Fitting a nanobody to a VapC family toxin

A surface that mixes greasy side chains, charged groups and exposed backbone is awkward to bind, because a partner must displace water without stranding the polar atoms it buries. This site on a bacterial VapC family toxin, from a type II toxin-antitoxin system, posed that problem across its helices and loops. None of these nanobodies was made or assayed; all structures and outcomes were computed.

The target sequence: MEILLDTHVFLWYMAGDSRLSSSAKLYVDNRENIRYLSMASLWEIAIKYSYGRLTLMEPYETLIPRLLQANGINVLNMSVDHMSEVANLPFPSSTHRDPFDRLIIAQSRIEDIPVLSIDAKFDVYGIQRLW

The starting nanobody: QVQLVESGGGLVQAGGSLRLSCAASGSDFSYRIMGWYRQAPGKQRELVAAIDFIGSTKYADSVKGRFTISRDNAKNTVYLQMNSLKPGDTAVYYCNLLRSSGYGDYHYWGQGTQVTVSS

In silico complex, binder last:
Amino acid sequence: MEILLDTHVFLWYMAGDSRLSSSAKLYVDNRENIRYLSMASLWEIAIKYSYGRLTLMEPYETLIPRLLQANGINVLNMSVDHMSEVANLPFPSSTHRDPFDRLIIAQSRIEDIPVLSIDAKFDVYGIQRLW
Amino acid sequence: QVQLVESGGGLVQAGGSLRLSCAASGSDFSYRIMGWYRQAPGKQRELVAAIDFIGSTKYADSVKGRFTISRDNAKNTVYLQMNSLKPGDTAVYYCNLLRSSGYGDYHYWGQGTQVTVSS
């Protein structure tokens, strides 16, 4: 199956972080799945890195491509259709306004790909969420 | 406002072991380099070990093979397992958190924990 990782799932998977659920880890470990990381997630990580909110012993431009390749994780590029969907995405009163999450949601809706995420706030957007 | 709280220091015989812990609080630190420095009387503070959030490590040559750094990102905690301790390991051990950015490096420090290795 195709799955779209949210940013936290990717980072927790790379770190071996126990906050990644056993079932979520199985989705990512299963090489029969096509696992995507959004370009929005790479942008979010780049911003955190540039501001020192995320610190690596290797440079971003060396480590991130190597981790993607070593784990067989594909990058989901952005399209005008994804941007149009973000522009029309509602702001339910019970959900946050994180621009990176909104773009991941839009990509999931347009591409019809379930999102792997702990965040139940994704559920209000009519997408399939796995965890 | 960052707080780093060390524990696990004490007095130990040469050849013995200790495990230091450092818990970070005040904001999300799970994606930053954490580590341990030490300072013996009359000496400069020196790096002992560091670990980034994905588990990449760096060790001072003087501790390689004897000390192991690890982390639990869910608890924002870093550990230093110190084996085969020598009197020369006697120092105050400081937990460290590094923010490294385009604006430069900034270190957050704990209060330190004393490790004393008797012969």
């Amino acid at each position: 199956m195709e799955i779209l990782l949210d940013t936290h799932v990717f980072l927790w998977y790379m770190a071996g972080d126990s906050r990644l659920s056993s079932s979520a880890k199985l989705y990512v470990d299963n090489r029969e799945n096509i696992r995507y990381l959004s370009m929005a997630s790479l942008w979010e990580i780049a911003i955190k890195y540039s501001y020192g909110r995320l610190t690596l012993m290797e440079p971003y431009e060396t480590l991130i491509p190597r981790l993607l390749q070593a784990n067989g994780i594909n990058v989901l590029n952005m399209s005008v259709d994804h941007m149009s969907e973000v522009a029309n995405l509602p702001f339910p009163s019970s959900t946050h306004r994180d621009p990176f999450d909104r773009l991941i949601i839009a990509q999931s809706r347009i591409e019809d790909i379930p999102v792997l995420s702990i965040d139940a706030k994704f559920d209000v957007y009519g997408i399939q969420r796995l965890w | 406002q960052v707080q780093l709280v060390e524990s696990g220091g004490g007095l130990v015989q040469a050849g013995g072991s200790l495990r230091l812990s450092c818990a970070a609080s005040g904001s999300d630190f799970s994606y930053r380099i954490m580590g341990w420095y030490r300072q013996a009387p009359g000496k400069q503070r020196e790096l002992v070990a560091a670990i980034d959030f994905i588990g990449s490590t760096k060790y001072a040559d003087s501790v390689k093979g004897r000390f192991t750094i690890s982390r639990d990102n869910a608890k924002n905690t870093v550990y230093l397992q110190m084996n085969s301790l020598k009197p020369g390991d006697t120092a105050v051990y400081y937990c460290n958190l590094l923010r490294s950015s385009g604006y430069g490096d900034y270190h957050y420090w704990g209060q330190g924990t004393q490790v004393t290795v008797s012969s």

Numbering runs sequentially along each chain, not by an antibody scheme. Every replacement was made in the binder, on the best design so far, called the parent sequence.

The first design carried F53Y in CDR2, where Phe53 lay against target Leu11, Leu54 and Leu56. With this replacement in place, predicted affinity was essentially unchanged, and the parent sequence stayed. The tyrosine traded target Leu56 for Ala15 and hydrogen-bonded to target Asp17, a bond that perhaps only repaid the cost of desolvation.

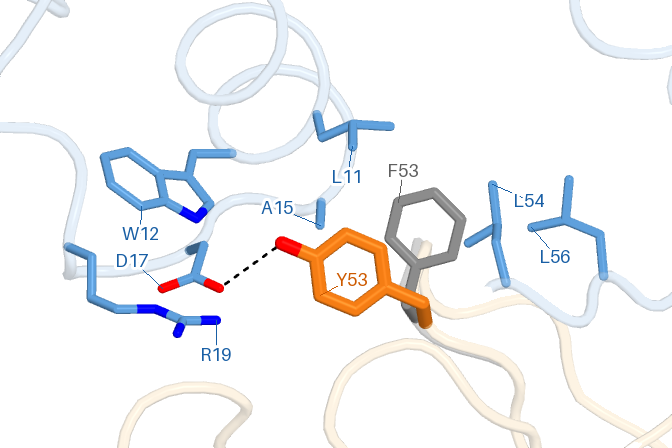
F53Y near target Leu11, Ala15 and Asp17, with the old side chain gray, the new one orange and target residues blue. Only one of the repeated predictions is pictured each time, with dashes for its possible hydrogen bonds; only those that persist from model to model count as bonds in the text.

The next design combined K58R in CDR2 with L98S, R99G and S100L in CDR3. Lys58 had rested on target Met57 and Arg99 on target Gly52, while Leu98 and Ser100 only grazed the region around target Thr55. The modelled interaction kept roughly the strength of the parent sequence, which was retained. Arg58 still met target Met57. Leu100 and the Ile33 backbone engaged target Thr55, but Gly99 made little contact and Gly102 lost its backbone bond to target Ser50, so gains and losses may have cancelled.

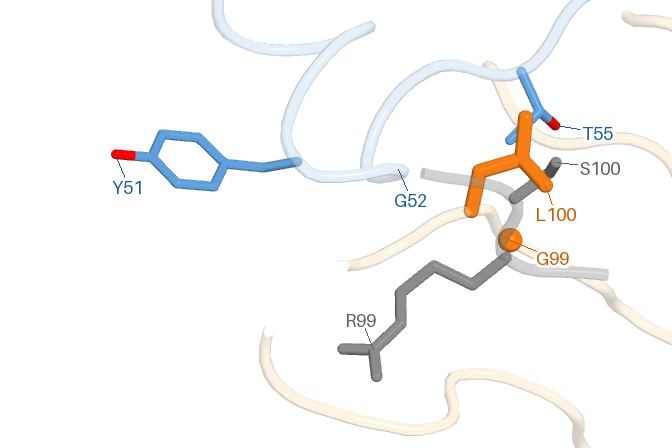
S100L and R99G beside target Tyr51, Gly52 and Thr55.

I33Y and F53Q changed CDR1 Ile33, which sat on target Thr55 and Met57, and the ring facing the target's leucines. After these replacements, predicted affinity was far lower, and both were dropped. The binder could not be placed reliably, so no contacts explain the loss, though crowding at 33 or a polar amide at 53 is plausible.

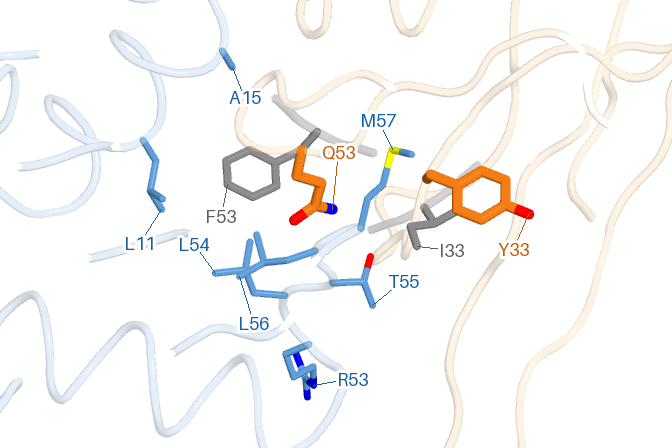
F53Q and I33Y with target Leu11, Leu54, Thr55 and Met57.

In CDR2, I54A and S56L replaced an isoleucine touching target Met14, Ala15 and Leu63 and a serine brushing target Met57. Once they were in the sequence, expected affinity fell sharply, and the parent sequence stood. No dependable binding geometry emerged. Alanine may have left the hydrophobic patch uncovered, but the leucine could also have contributed.

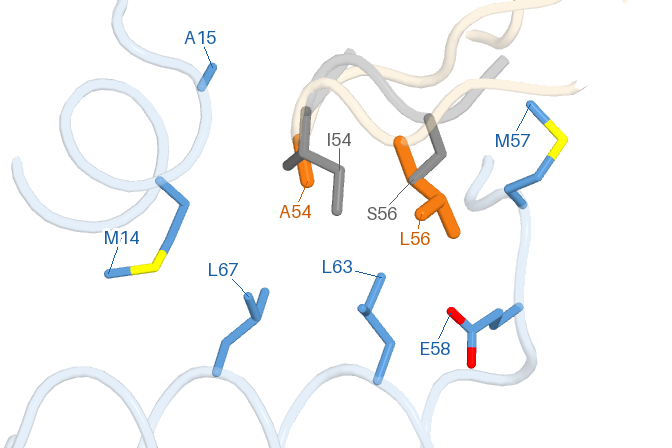
I54A and S56L with target Met14, Ala15, Met57 and Leu63.

Another design joined Y31D, R32N and I33A in CDR1 to L98G. Tyr31 had packed against target Leu11 and Leu54, hydrogen-bonded to target His8 and paired backbones with target Thr55. Arg32 had engaged target Gly52 and Arg53, while Ile33 and, marginally, Leu98 met target Thr55. The computed interaction was much weaker than that of the parent sequence, and the set was discarded. The binder sat differently, with Asn32 lacking a steady partner and Ala33 on target Arg53. Asp31 made a backbone hydrogen bond with target Lys48 but lay near the target's like-charged Asp98 and Asp101. Removing so much nonpolar bulk probably unseated CDR1.

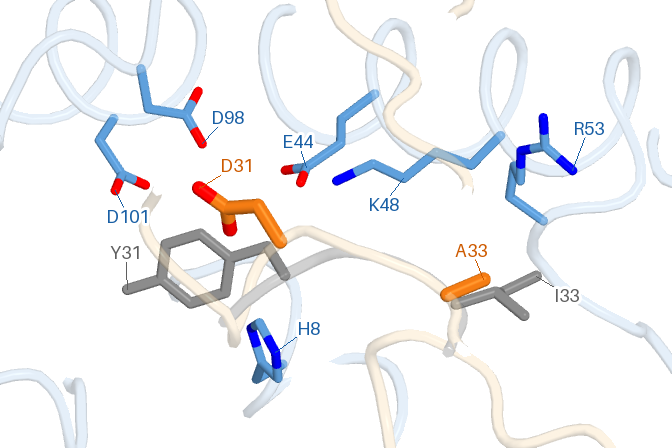
Y31D and I33A near target Lys48, Arg53, Asp98 and Asp101, with the old binder laid onto the new pose.

S30E, Y31F, I33M and F53Y came together. Ser30 had scarcely reached target Arg19, the two rings lay on the target's leucines, and Ile33 spanned target Thr55 and Met57. After these changes, predicted affinity was higher, and this design became the parent sequence. Glu30 formed a salt bridge with target Arg19. Phe31 gave up the bond to target His8 but kept its packing and backbone pairing, Met33 additionally reached target Leu56, and Tyr53 again bonded to target Asp17. Binder Leu98 also settled onto target Thr55. Charge pairing and fuller packing may both have helped, though no single replacement can take the credit.

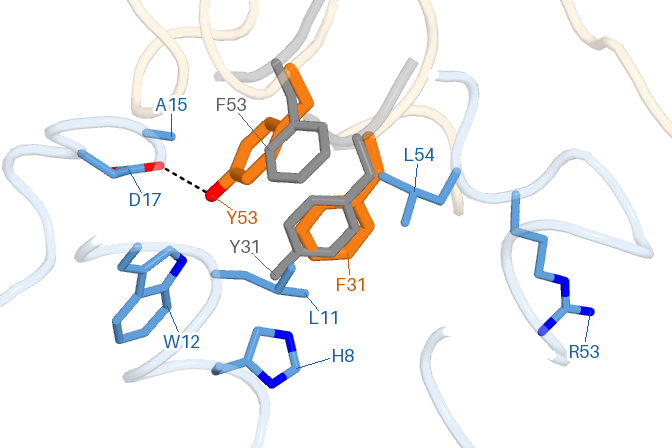
Y31F and F53Y among target His8, Leu11, Asp17 and Leu54.

M33V, Y53I, S100T and G102F then altered the methionine on target Thr55 to Met57, the tyrosine by target Leu11 and Asp17, and two CDR3 residues making backbone hydrogen bonds, Ser100 with target Thr55 and Gly102 with target Ser50. With all four present, predicted affinity was far lower, and none was kept. The model found no trustworthy arrangement, leaving the cause open. Branching near the backbone, or losing a flexible glycine, could have distorted the loops.

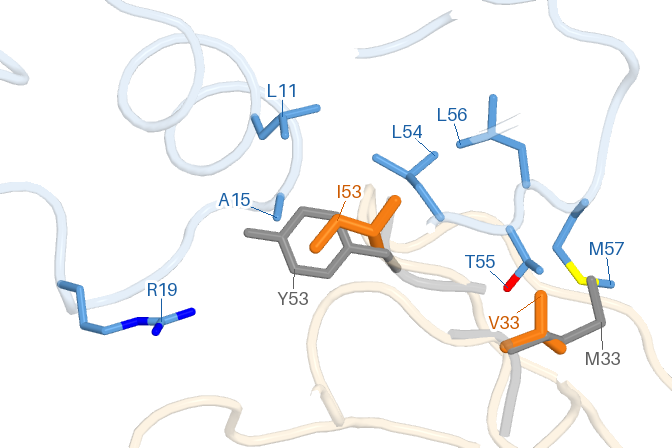
Y53I and M33V with target Leu11, Ala15, Leu56 and Met57.

S56P changed only the CDR2 serine, which by now rested on target Met57. The modelled interaction lost much of its strength against the parent sequence, so serine stayed. Proline merely skimmed target Met57 and Glu58, while binder Arg32 stopped packing on target Gly52 and binder Asp28 met target Arg53. These small shifts hardly explain the loss; proline's constrained backbone may have strained CDR2.

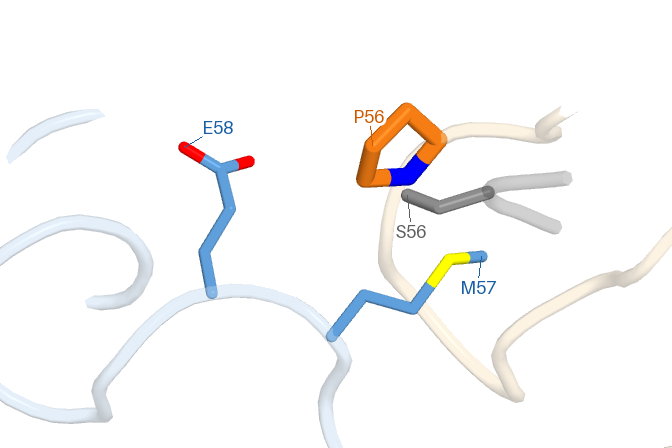
S56P beside target Met57 and Glu58.

R32N, now alone, replaced an arginine that lay against target Gly52 and Arg53 and hydrogen-bonded to that glycine's backbone. After this replacement, computed affinity was higher, and Asn32 joined the parent sequence. It preserved the bond to target Gly52 and added one to target Thr55, while binder Arg99 also bonded to the glycine's backbone. A short neutral amide probably suited this loop better than a long cation beside the target's own arginine.

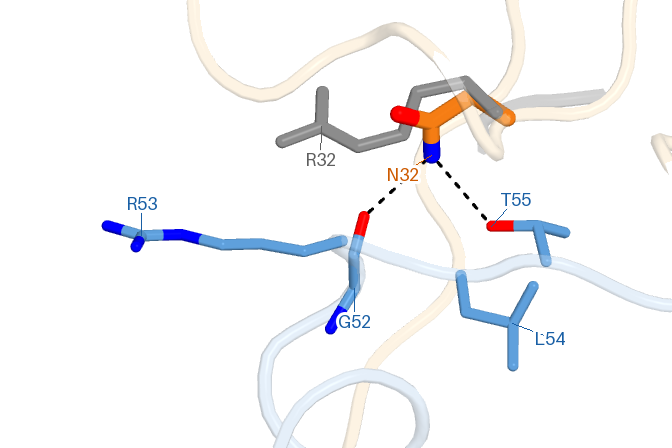
R32N against target Gly52, Arg53 and Thr55.

T57I and S101D replaced a CDR2 threonine on the fringe of target Met57 and a CDR3 serine against target Tyr51. Once both were introduced, expected affinity was about the same, and the parent sequence was kept. Each new side chain touched what its predecessor had, although binder Arg99 lost its bond to target Gly52. Neither seemed to find anything new to grip.

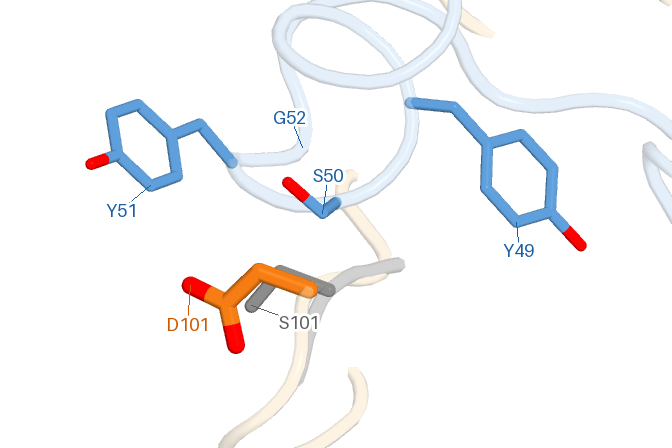
S101D near target Ser50, Tyr51 and Gly52.

T57I reappeared alongside I54F, with Ile54 now lying on target Leu56 and Leu63. The predicted interaction gained strength over the parent sequence, and both replacements were carried forward. Phe54 spread across target Leu11, Met14, Ala15, Leu56 and Leu63, whereas Ile57 remained peripheral. Fuller coverage of the hydrophobic patch is the likelier explanation, although I54F was never tried alone.

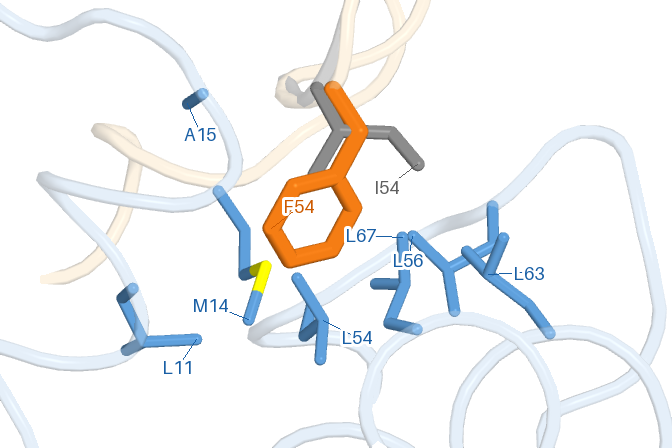
I54F among target Leu11, Met14, Ala15, Leu56 and Leu63.

K58I replaced the CDR2 lysine leaning on target Met57. Afterwards, predicted affinity was much the same, and lysine was retained. Isoleucine made the same contact, as arginine had, suggesting that a stretch of hydrocarbon sufficed regardless of charge.

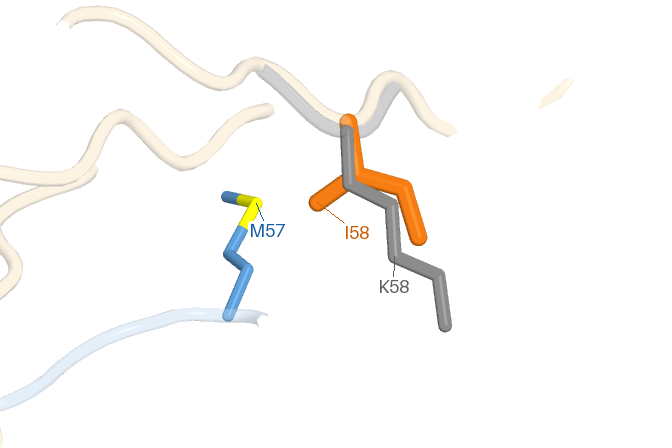
K58I next to target Met57.

F31D and F54I exchanged two rings, Phe31 on target Leu11, Lys48 and Leu54, and Phe54 on the hydrophobic patch. With these in the sequence, modelled affinity dropped steeply, and the pair was rejected. Asp31 kept the backbone pairing and formed a salt bridge with target Lys48, but both positions let go of target Leu11, and binder Asn32 lost its bond to target Gly52. The ion pair apparently could not make up for the lost burial.

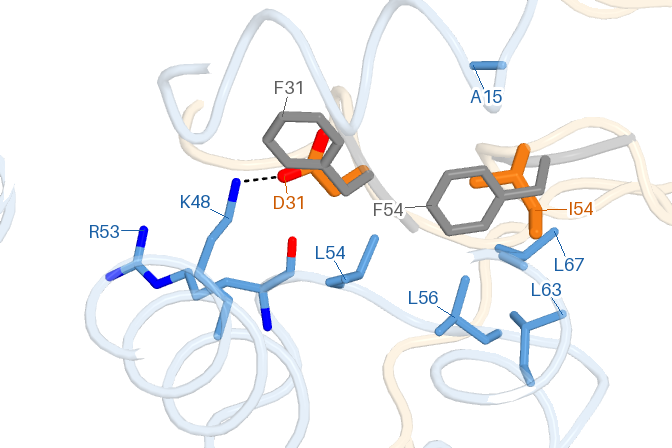
F54I and F31D with target Lys48, Leu54, Leu56 and Leu63.

Y53L replaced the tyrosine that covered target Leu11 and Ala15 and bonded to target Asp17. The computed interaction was far weaker than that of the parent sequence, which stayed. Leucine abandoned those partners for target Leu54, and binder Asn32 and Asn73 lost interactions with target Gly52 and Asp17, respectively. Since phenylalanine and tyrosine had earlier been comparable here, the ring probably mattered more than the hydroxyl.

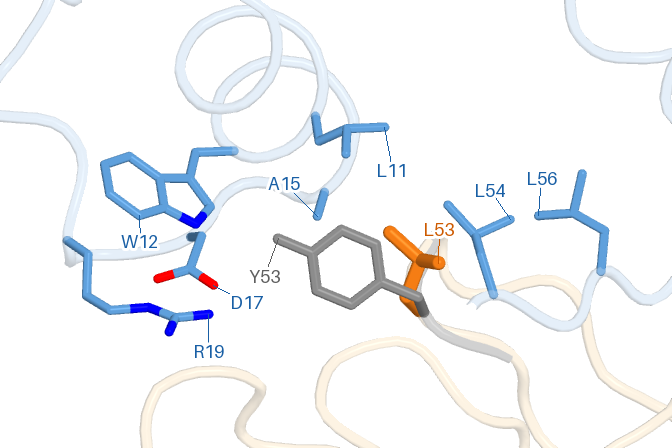
Y53L near target Leu11, Ala15, Asp17 and Leu54.

F31I put a branched aliphatic side chain where the ring met target Leu11, Lys48 and Leu54. After this change, predicted affinity was much lower, and Phe31 remained. Isoleucine touched only target Leu54 and lost the backbone pairing with target Thr55. Hydrophobicity alone seemed insufficient without the ring's reach and shape.

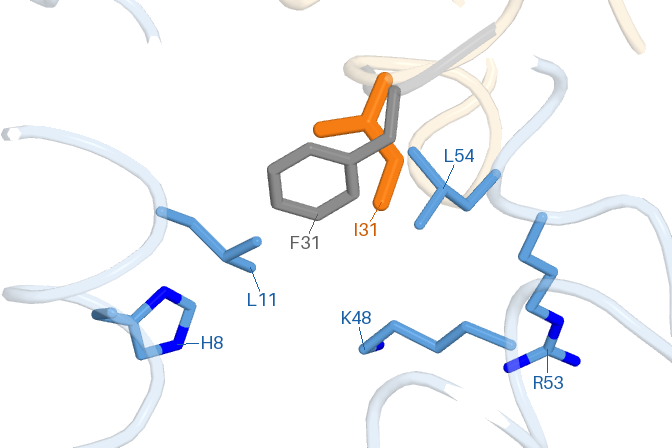
F31I beside target Leu11, Lys48 and Leu54.

The best design carried S30E, Y31F, R32N, I33M, F53Y, I54F and T57I. Its interface was modelled with confidence, and it was predicted to bind far better than the starting nanobody.

Its sequence: QVQLVESGGGLVQAGGSLRLSCAASGSDFEFNMMGWYRQAPGKQRELVAAIDYFGSIKYADSVKGRFTISRDNAKNTVYLQMNSLKPGDTAVYYCNLLRSSGYGDYHYWGQGTQVTVSS

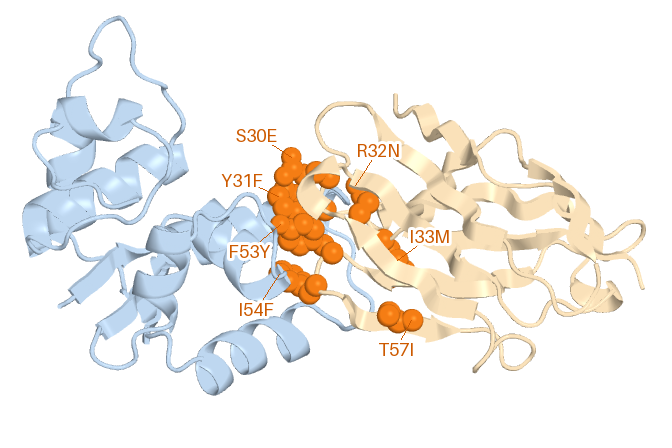
The whole final complex, with the target pale blue, the binder pale orange and side chains that differ from the start as orange spheres.

Overall, the predictions favored aromatic rings at binder positions 31, 53 and 54, gathered around target Leu11 and its nonpolar neighbors. Along the target's Ser50 to Met57 stretch, they favored a short amide at binder position 32, amid hydrogen bonds involving backbone from binder Phe31, Asp52 and CDR3. Binder Met33 on that stretch and Glu30 opposite target Arg19 belonged to the preferred combination, though neither was assessed alone, while binder positions 57, 58 and 101 tolerated change. The predictions argued against aliphatic or polar substitutes for the rings at 31 and 53, proline at 56, and combinations that shrank the side chain at 54.